# Designing a minibinder for a Bacillus DUF3168 domain-containing protein

Target, a DUF3168 domain-containing protein from Bacillus: MKKLIQGVHEMLIDCVGTPLNIDVFYREADEENIKLPYLVYNSQSDSSLYKYKEDFTFTVELWGIDEHYGLLDEATDRIKKCINDNILHDCCSPLLVSSRFVSRMDVPVEDQRLRSKEVRFRVSYYE

Starting binder, 64 residues: SSLERLLERHLEVIREGGPYAENHVRDFVELVRDYPDSVSERARELKREALEFAREHGFEIDDQ

The predicted pose of the binder on its target:
Amino acid sequence: MKKLIQGVHEMLIDCVGTPLNIDVFYREADEENIKLPYLVYNSQSDSSLYKYKEDFTFTVELWGIDEHYGLLDEATDRIKKCINDNILHDCCSPLLVSSRFVSRMDVPVEDQRLRSKEVRFRVSYYE
Amino acid sequence: SSLERLLERHLEVIREGGPYAENHVRDFVELVRDYPDSVSERARELKREALEFAREHGFEIDDQ
């Protein structure tokens, strides 16, 4: 699990964080000095009875303001491409890991100045 | 490509013929089917090899 999370973090940094200058956080962002835009993600183990693999659902939250709307769309597109290309397999080496895109959506936010997008993908870990 | 490396690793597990070889063949086929825009000529060759392995060992694989 620890190595899987490290690989996902590396993938998100490589695909989104570095090229788009978006801060990447696992589970929680630094509330005191949060700079927009930022990305925070969480994982959830699925209740799988498979003996040969374990499945995890990852939820990515992208946050920004109006001026970031196009940037957040690009971040989502990059995540989808990296997931579909299975970049995660390389980032998690030597683990045998596959990934698939699940969904993307705009998230309604009460604060009209904020924009939020959600991306979900599934990761299968074999062993 | 990363996808090709992943498929090669799946095929290595399949060739070992362990108790989960059939599961890995199914997951391999679904992986290639689910991402048609990412599929390369090499990935298609790897898929053909996995399906041939399944036929030789009597695995029931839905490739449609």
């Amino acid at each position: 699990m620890k190595k899987l999370i490290q690989g996902v973090h590396e993938m998100l940094i490589d695909c989104v964080g570095t090229p788009l200058n978006i801060d990447v956080f696992y589970r929680e962002a630094d509330e005191e000095n949060i700079k927009l835009p930022y990305l925070v993600y969480n994982s959830q183990s699925d209740s799988s009875l498979y003996k040969y693999k374990e499945d995890f659902t990852f939820t990515v939250e992208l946050w920004g303001i109006d001026e970031h709307y196009g940037l957040l769309d690009e971040a989502t597109d990059r995540i989808k491409k990296c997931i579909n290309d299975n970049i995660l397999h390389d980032c998690c080496s030597p683990l045998l890991v596959s990934s698939r895109f699940v969904s993307r959506m705009d998230v309604p936010v009460e604060d009209q100045r904020l924009r939020s997008k959600e991306v979900r993908f599934r990761v299968s870990y074999y062993e | 490509s990363s996808l090709e490396r992943l498929l090669e690793r799946h095929l290595e597990v399949i060739r070992e013929g362990g108790p989960y070889a059939e599961n890995h063949v199914r997951d391999f086929v679904e992986l290639v089917r689910d991402y048609p825009d990412s599929v390369s000529e090499r990935a298609r060759e790897l898929k053909r090899e996995a399906l041939e392995f399944a036929r030789e060992h009597g695995f029931e694989i839905d490739d449609q």

The target site spans a mostly helical stretch from N84 to D90, a loop at P94 and L95, and a strand from L96 to R100. Alongside lie Y52, K53, Y126 and E127. The binder faces this surface with its first two helices and nearby loops.

Nothing here is measured in the lab: all structures and all effects on binding are a model's predictions. Each trial is compared with the running best, initially the starting binder.

## Trial 1: Y35H

Binder Y35, in a loop, packs against target N84 and R100 and hydrogen-bonds to the S99 backbone. How is binding affected by Y35H?

Positively, the model predicts, and H35 is carried forward. It stays against N84 and hydrogen-bonds to that residue's backbone, giving up S99 and R100. The shorter polar ring may fit more comfortably beside N84.

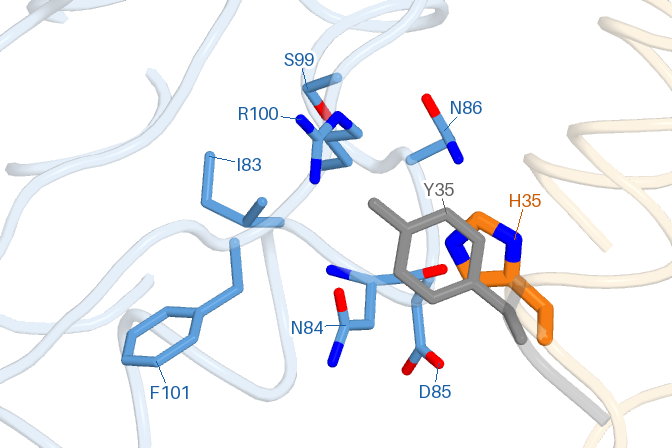
Y35H near target N84, S99 and R100, with the old side chain gray, the new one orange and target residues blue. These views use one predicted model apiece and draw its polar contacts as dashes; the text follows the consensus of the predictions, so the two can differ.

## Trial 2: D27Y

On binder helix 2, D27 forms a salt bridge with target K53, and both packs against and hydrogen-bonds to Y52 and Y126. How does D27Y look for binding?

Poor: predicted binding deteriorates sharply, and the binder has no reliable placement. D27 stays. Tyrosine lacks the charge that pairs with K53 and probably crowds the target's own tyrosines.

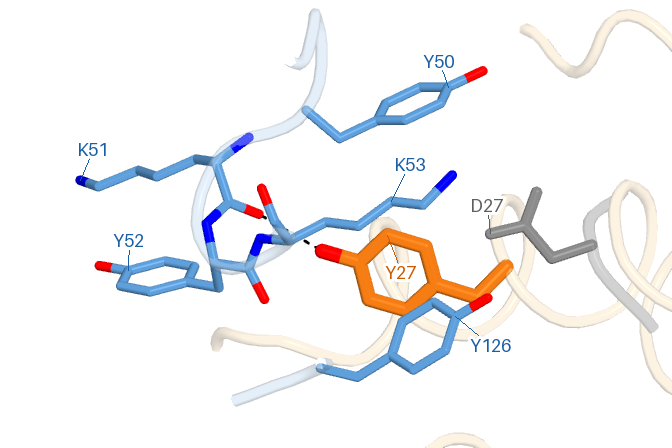
D27Y near target Y52, K53 and Y126.

## Trial 3: L3V/R9L/N23H/L31W

On binder helix 1, L3 grazes target D85 and N86, while R9 lies against H89 and L96 and hydrogen-bonds to the P94 backbone. On helix 2, N23 meets target Y52 and L31 meets S98. Does L3V/R9L/N23H/L31W help or hurt?

It hurts predicted binding badly and is dropped. No dependable complex emerges. Leucine cannot make arginine's hydrogen bond, and tryptophan may be too large beside S98, but no single substitution can be blamed.

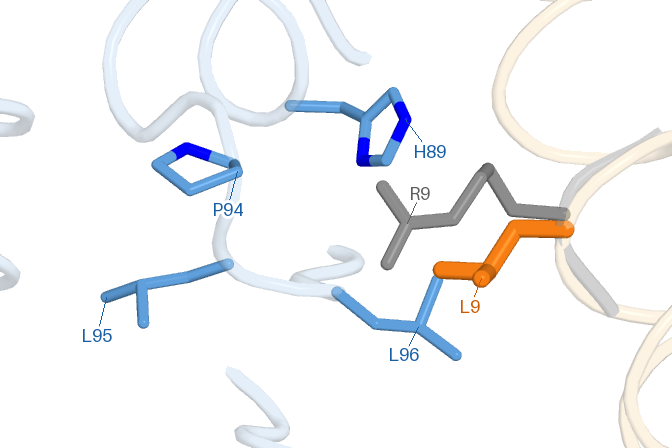
R9L near target H89, P94 and L96, with the variant laid onto the earlier design's pose.

## Trial 4: S2G

Binder S2, at the start of helix 1, rests on target I87 and hydrogen-bonds to D90. If we swap in S2G, does the binder hold on any differently?

Yes, its predicted hold weakens, so S2 remains. G2 only brushes this region, although binder H24 gains contact with target Y52 and H35 bonds to the S99 backbone. Glycine offers I87 no side chain and may also fray the helix.

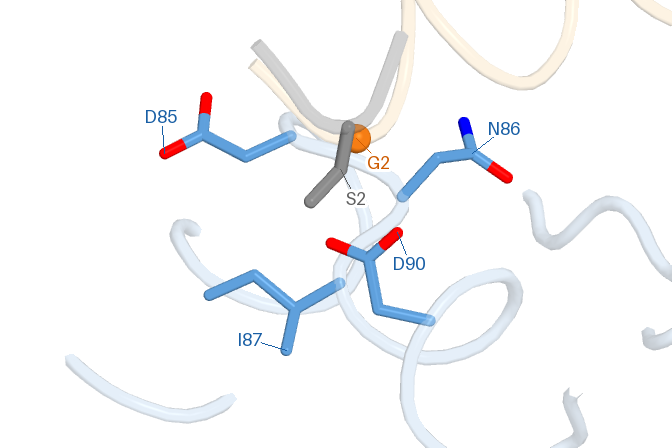
S2G near target I87 and D90.

## Trial 5: L6Q

Binder L6, on helix 1, nestles among target N86, H89 and S98. If you tried L6Q, what outcome would you anticipate?

A steep decline is predicted, with the binder's position left uncertain, and L6 is kept. Despite its polar neighbors, this spot seems to need a nonpolar side chain. Burying glutamine's amide probably costs more than any new hydrogen bond repays.

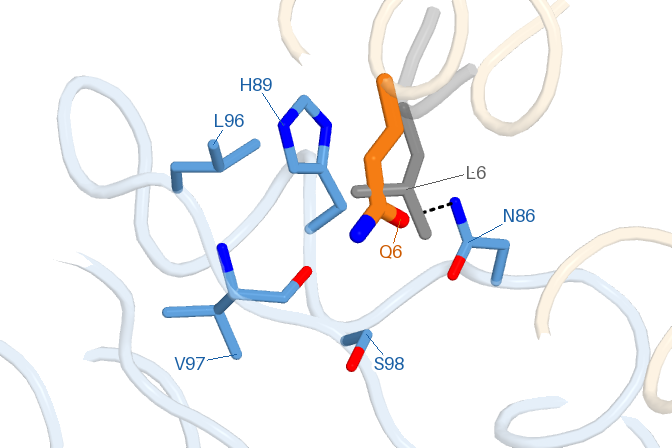
L6Q near target N86, H89 and S98.

## Trial 6: S2A/L3F/Y20N/F59W

Binder S2 contacts target I87 and D90, and L3 skims D85 and N86. In the binder's loops, Y20 lies against target K51 and Y52, while F59 makes no lasting contact. Is S2A/L3F/Y20N/F59W worth making?

Probably, yes. A gain in binding is predicted, and all four substitutions join the running best. A2 keeps I87 but loses the D90 bond. F3 packs against N86 and makes a backbone-to-backbone hydrogen bond with D85. N20 retains only Y52, and W59 stays off the interface. Binder H35 trades its N84 backbone bond for one to S99. Closer seating of helix 1 may help, though the credit cannot be divided.

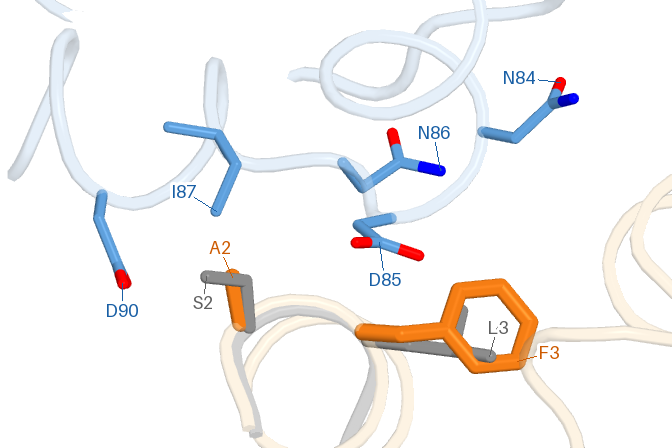
S2A and L3F near target D85, N86, I87 and D90.

## Trial 7: F28L

Binder F28, on helix 2, has no steady contact with the target. How is binding affected by F28L?

Favorably, according to the prediction, so L28 is adopted. It makes no steady contact either, leaving the gain unexplained by the interface. Leucine might let the binder's helices settle together better.

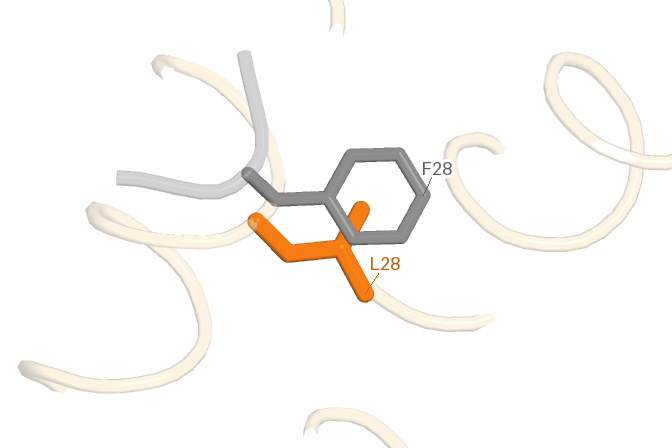
F28L, with no target residue close enough to be drawn.

## Trial 8: R5T/N20W/N23L/D27I

Binder R5, on helix 1, forms a salt bridge with target D90. Binder N20, N23 and D27 gather around target Y52, with D27 also engaging K53 and Y126. How does R5T/N20W/N23L/D27I look for binding?

Very poor in the model, which cannot place the binder with confidence. The set is discarded. Removing the charged partners of both D90 and K53 is a plausible cause, though the other substitutions may contribute.

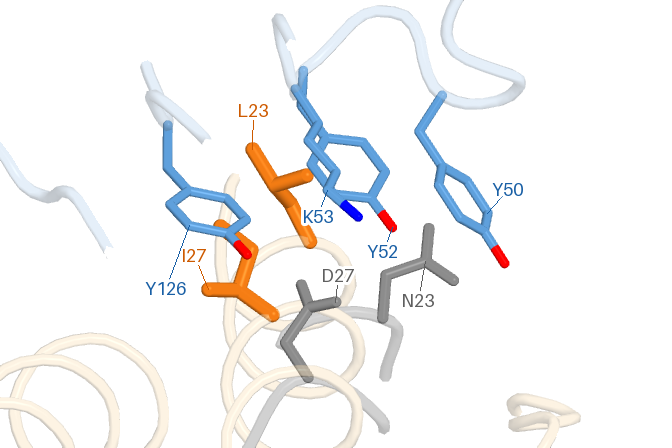
D27I and N23L near target Y52, K53 and Y126.

## Trial 9: R9H

Binder R9 stretches across target H89 and L96 to hydrogen-bond with the P94 backbone. Does R9H help or hurt?

It helps predicted binding, and H9 enters the running best. Histidine preserves the packing on H89 and L96 and hydrogen-bonds to H89 instead of P94. A compact ring probably makes this nearer bond with less loss of flexibility than a long arginine incurs.

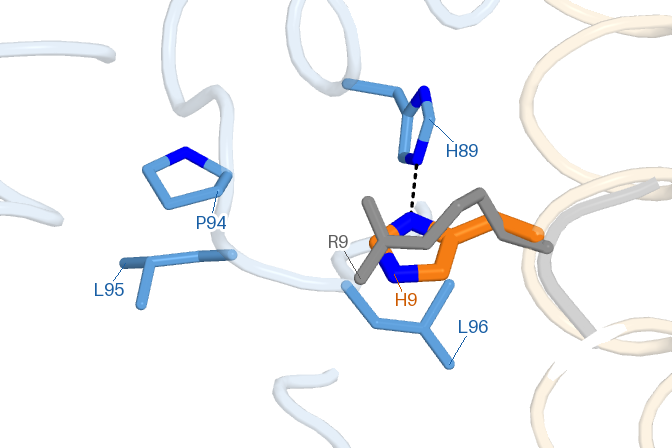
R9H near target H89, P94 and L96.

## Trial 10: A2G/N23S/L31Q/H35F

Binder A2, N23 and L31 rest on target I87, Y52 and S98, respectively. Binder H35 now packs against N84 and hydrogen-bonds to N86 and the S99 backbone. With A2G/N23S/L31Q/H35F, does the binder's grip change?

Yes, it is predicted to loosen greatly, with no trustworthy arrangement, and the running best stands. Glycine and serine offer less packing surface, glutamine replaces a nonpolar contact, and phenylalanine's ring lacks histidine's hydrogen-bonding groups. Any of these could matter.

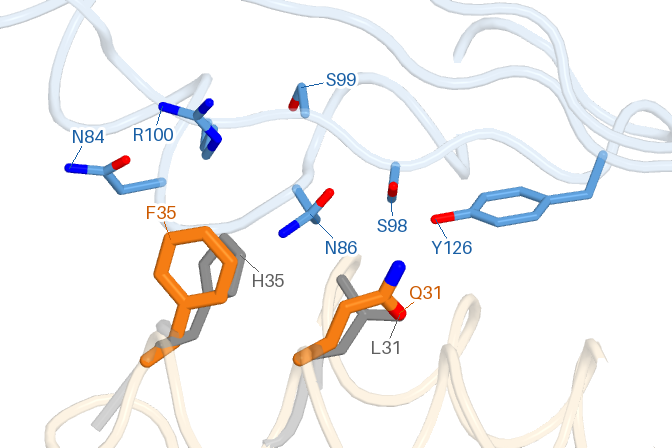
H35F and L31Q near target N84, N86, S98 and S99, with the variant laid onto the earlier design's pose.

## Trial 11: H10N

Binder H10, on helix 1, sits against target L96 and Y126. What would you expect from H10N?

A decline in predicted binding, so H10 stays. N10 loses Y126 and scarcely reaches L96. Asparagine is probably too small and polar to cover this hydrophobic patch.

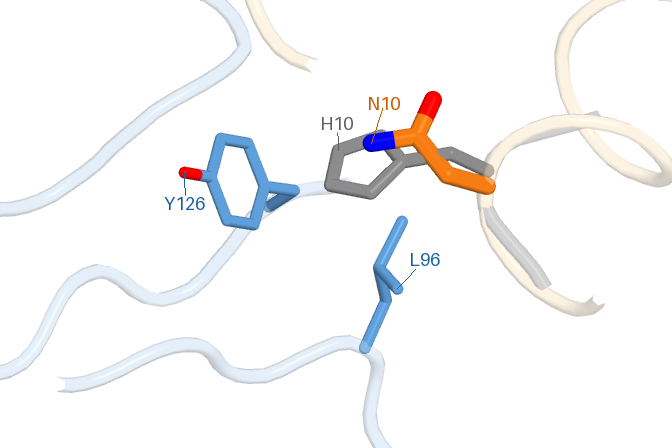
H10N near target L96 and Y126.

## Trial 12: R5N/H9R/N20F/S38D

Binder R5 pairs with target D90, H9 engages H89 and L96, and N20 touches Y52. Binder S38, in a loop, hydrogen-bonds to the target's N84 backbone. Is R5N/H9R/N20F/S38D worthwhile?

Probably not: binding is predicted to fall, and none is kept. N5 holds D90 by a hydrogen bond in place of the salt bridge, R9 returns to P94, and F20 still meets Y52. D38 lets go of the target, and binder H24 and H35 lose contacts. Binder A2 and P36 gain packing, but binder D37 approaches target D85, where like charges may repel. Reversing trial 9 probably accounts for some of the loss.

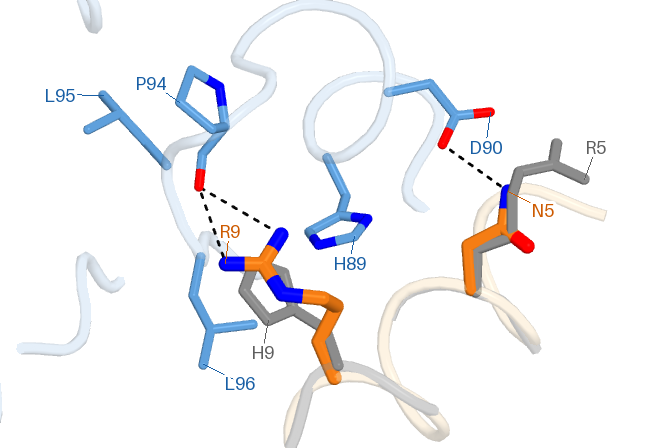
H9R and R5N near target H89, D90, P94 and L96.

## Trial 13: H9R/P19K/H24L/S38E

Binder H9 bonds to target H89 and S38 to the N84 backbone, while loop residue P19 has no regular contact. On helix 2, H24 lies against target Y52 and Y126 and hydrogen-bonds to the E127 backbone. How does H9R/P19K/H24L/S38E affect binding?

Very negatively in the prediction, which yields no convincing complex, so the set is dropped. Leucine's side chain cannot bond to E127, and glutamate brings negative charge toward D85. These possible costs cannot be separated from those of the other substitutions.

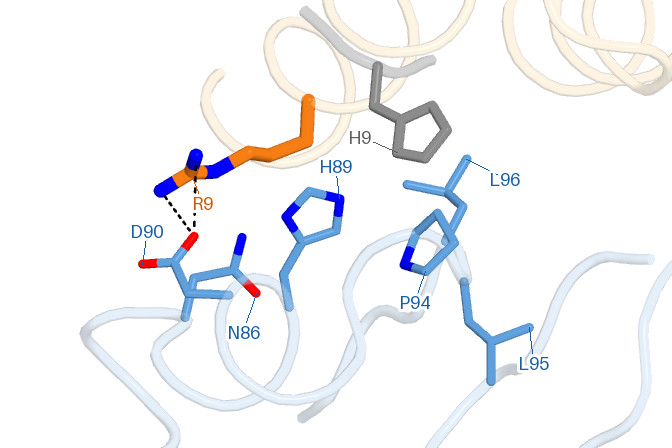
H9R near target H89, P94 and L96.

## Trial 14: A2P/H9R/H10F/H24L

Binder A2 covers target I87, and H9, H10 and H24 line the surface from H89 across L96 to Y126 and Y52. H9 also bonds to H89, and H24 to the E127 backbone. How does A2P/H9R/H10F/H24L look for binding?

Poor; predicted binding drops a long way, and the running best is unchanged. All four positions keep their packing partners, and P2 adds D90, but the H89 and E127 hydrogen bonds vanish. This suggests that packing alone is insufficient, although the contacts may not explain so large a fall.

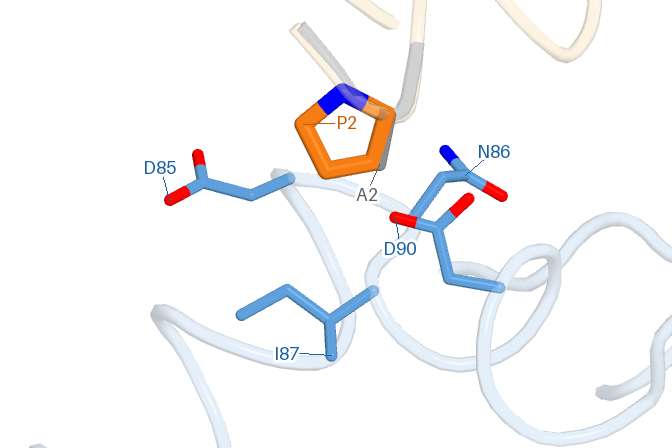
A2P near target I87 and D90.

## Trial 15: H9T

Binder H9 packs against target H89 and L96 and hydrogen-bonds to H89. Does H9T help or hurt?

It hurts, the model indicates, and H9 is retained. T9 touches both residues but makes no hydrogen bond. Since arginine and threonine both preserve the packing yet trail histidine, the bond to H89 is the likely advantage.

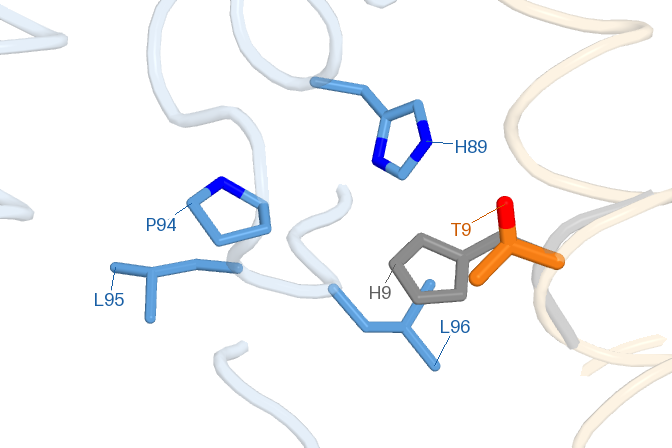
H9T near target H89 and L96.

## Trial 16: S38F

Binder S38 hydrogen-bonds to the backbone of target N84. Does the binder hold on any differently with S38F?

Yes, its predicted hold is much weaker, so S38 stays. F38 presses against N84 and D85 without that bond, and binder H24 and H35 lose their bonds to target E127 and N86. The bulky ring may shift the whole binder.

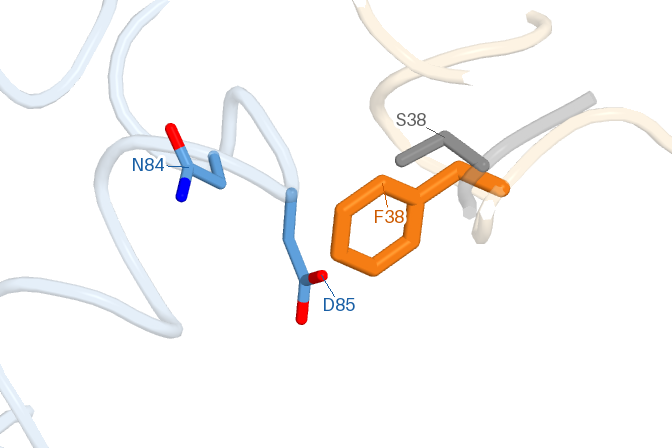
S38F near target N84 and D85.

## What this target wants from a binder

The overall best comes from trial 9 and carries S2A/L3F/R9H/Y20N/F28L/Y35H/F59W. It is predicted to bind far better than the starting binder, with a confidently modelled interface.

Final binder: SAFERLLEHHLEVIREGGPNAENHVRDLVELVRDHPDSVSERARELKREALEFAREHGWEIDDQ

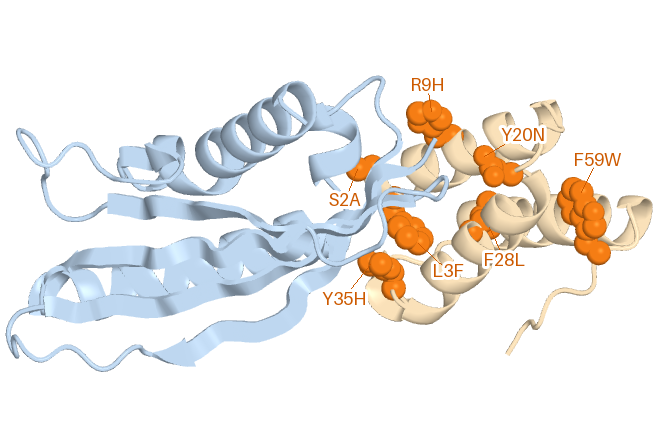
The whole final complex, with the target pale blue, the binder pale orange and side chains that differ from the start as orange spheres.

On binder helix 1, the predictions favor nonpolar L6 among target N86, H89 and S98, histidine at 9 to bond with H89, and a ring such as H10 over L96 and Y126. A small side chain at binder position 2 covers target I87, and R5 complements D90, though R5 is never changed alone.

On helix 2, they favor acidic D27 beside target K53, Y52 and Y126. Binder H24 bonds to the E127 backbone and L31 covers S98, with support only from combined substitutions. Leucine is preferred to phenylalanine at 28, away from the target. In the following loop, compact hydrogen-bonding residues, H35 and S38, suit the target surface around N84.

The predictions argue against glycine at binder position 2, a polar amide at 6 or 10, and bulky aromatics at 27 or 38. Acidic residues at 38 appear only in unfavorable combinations. Overall, they favor keeping both close packing and well-placed hydrogen bonds over trading those bonds for more hydrophobic surface.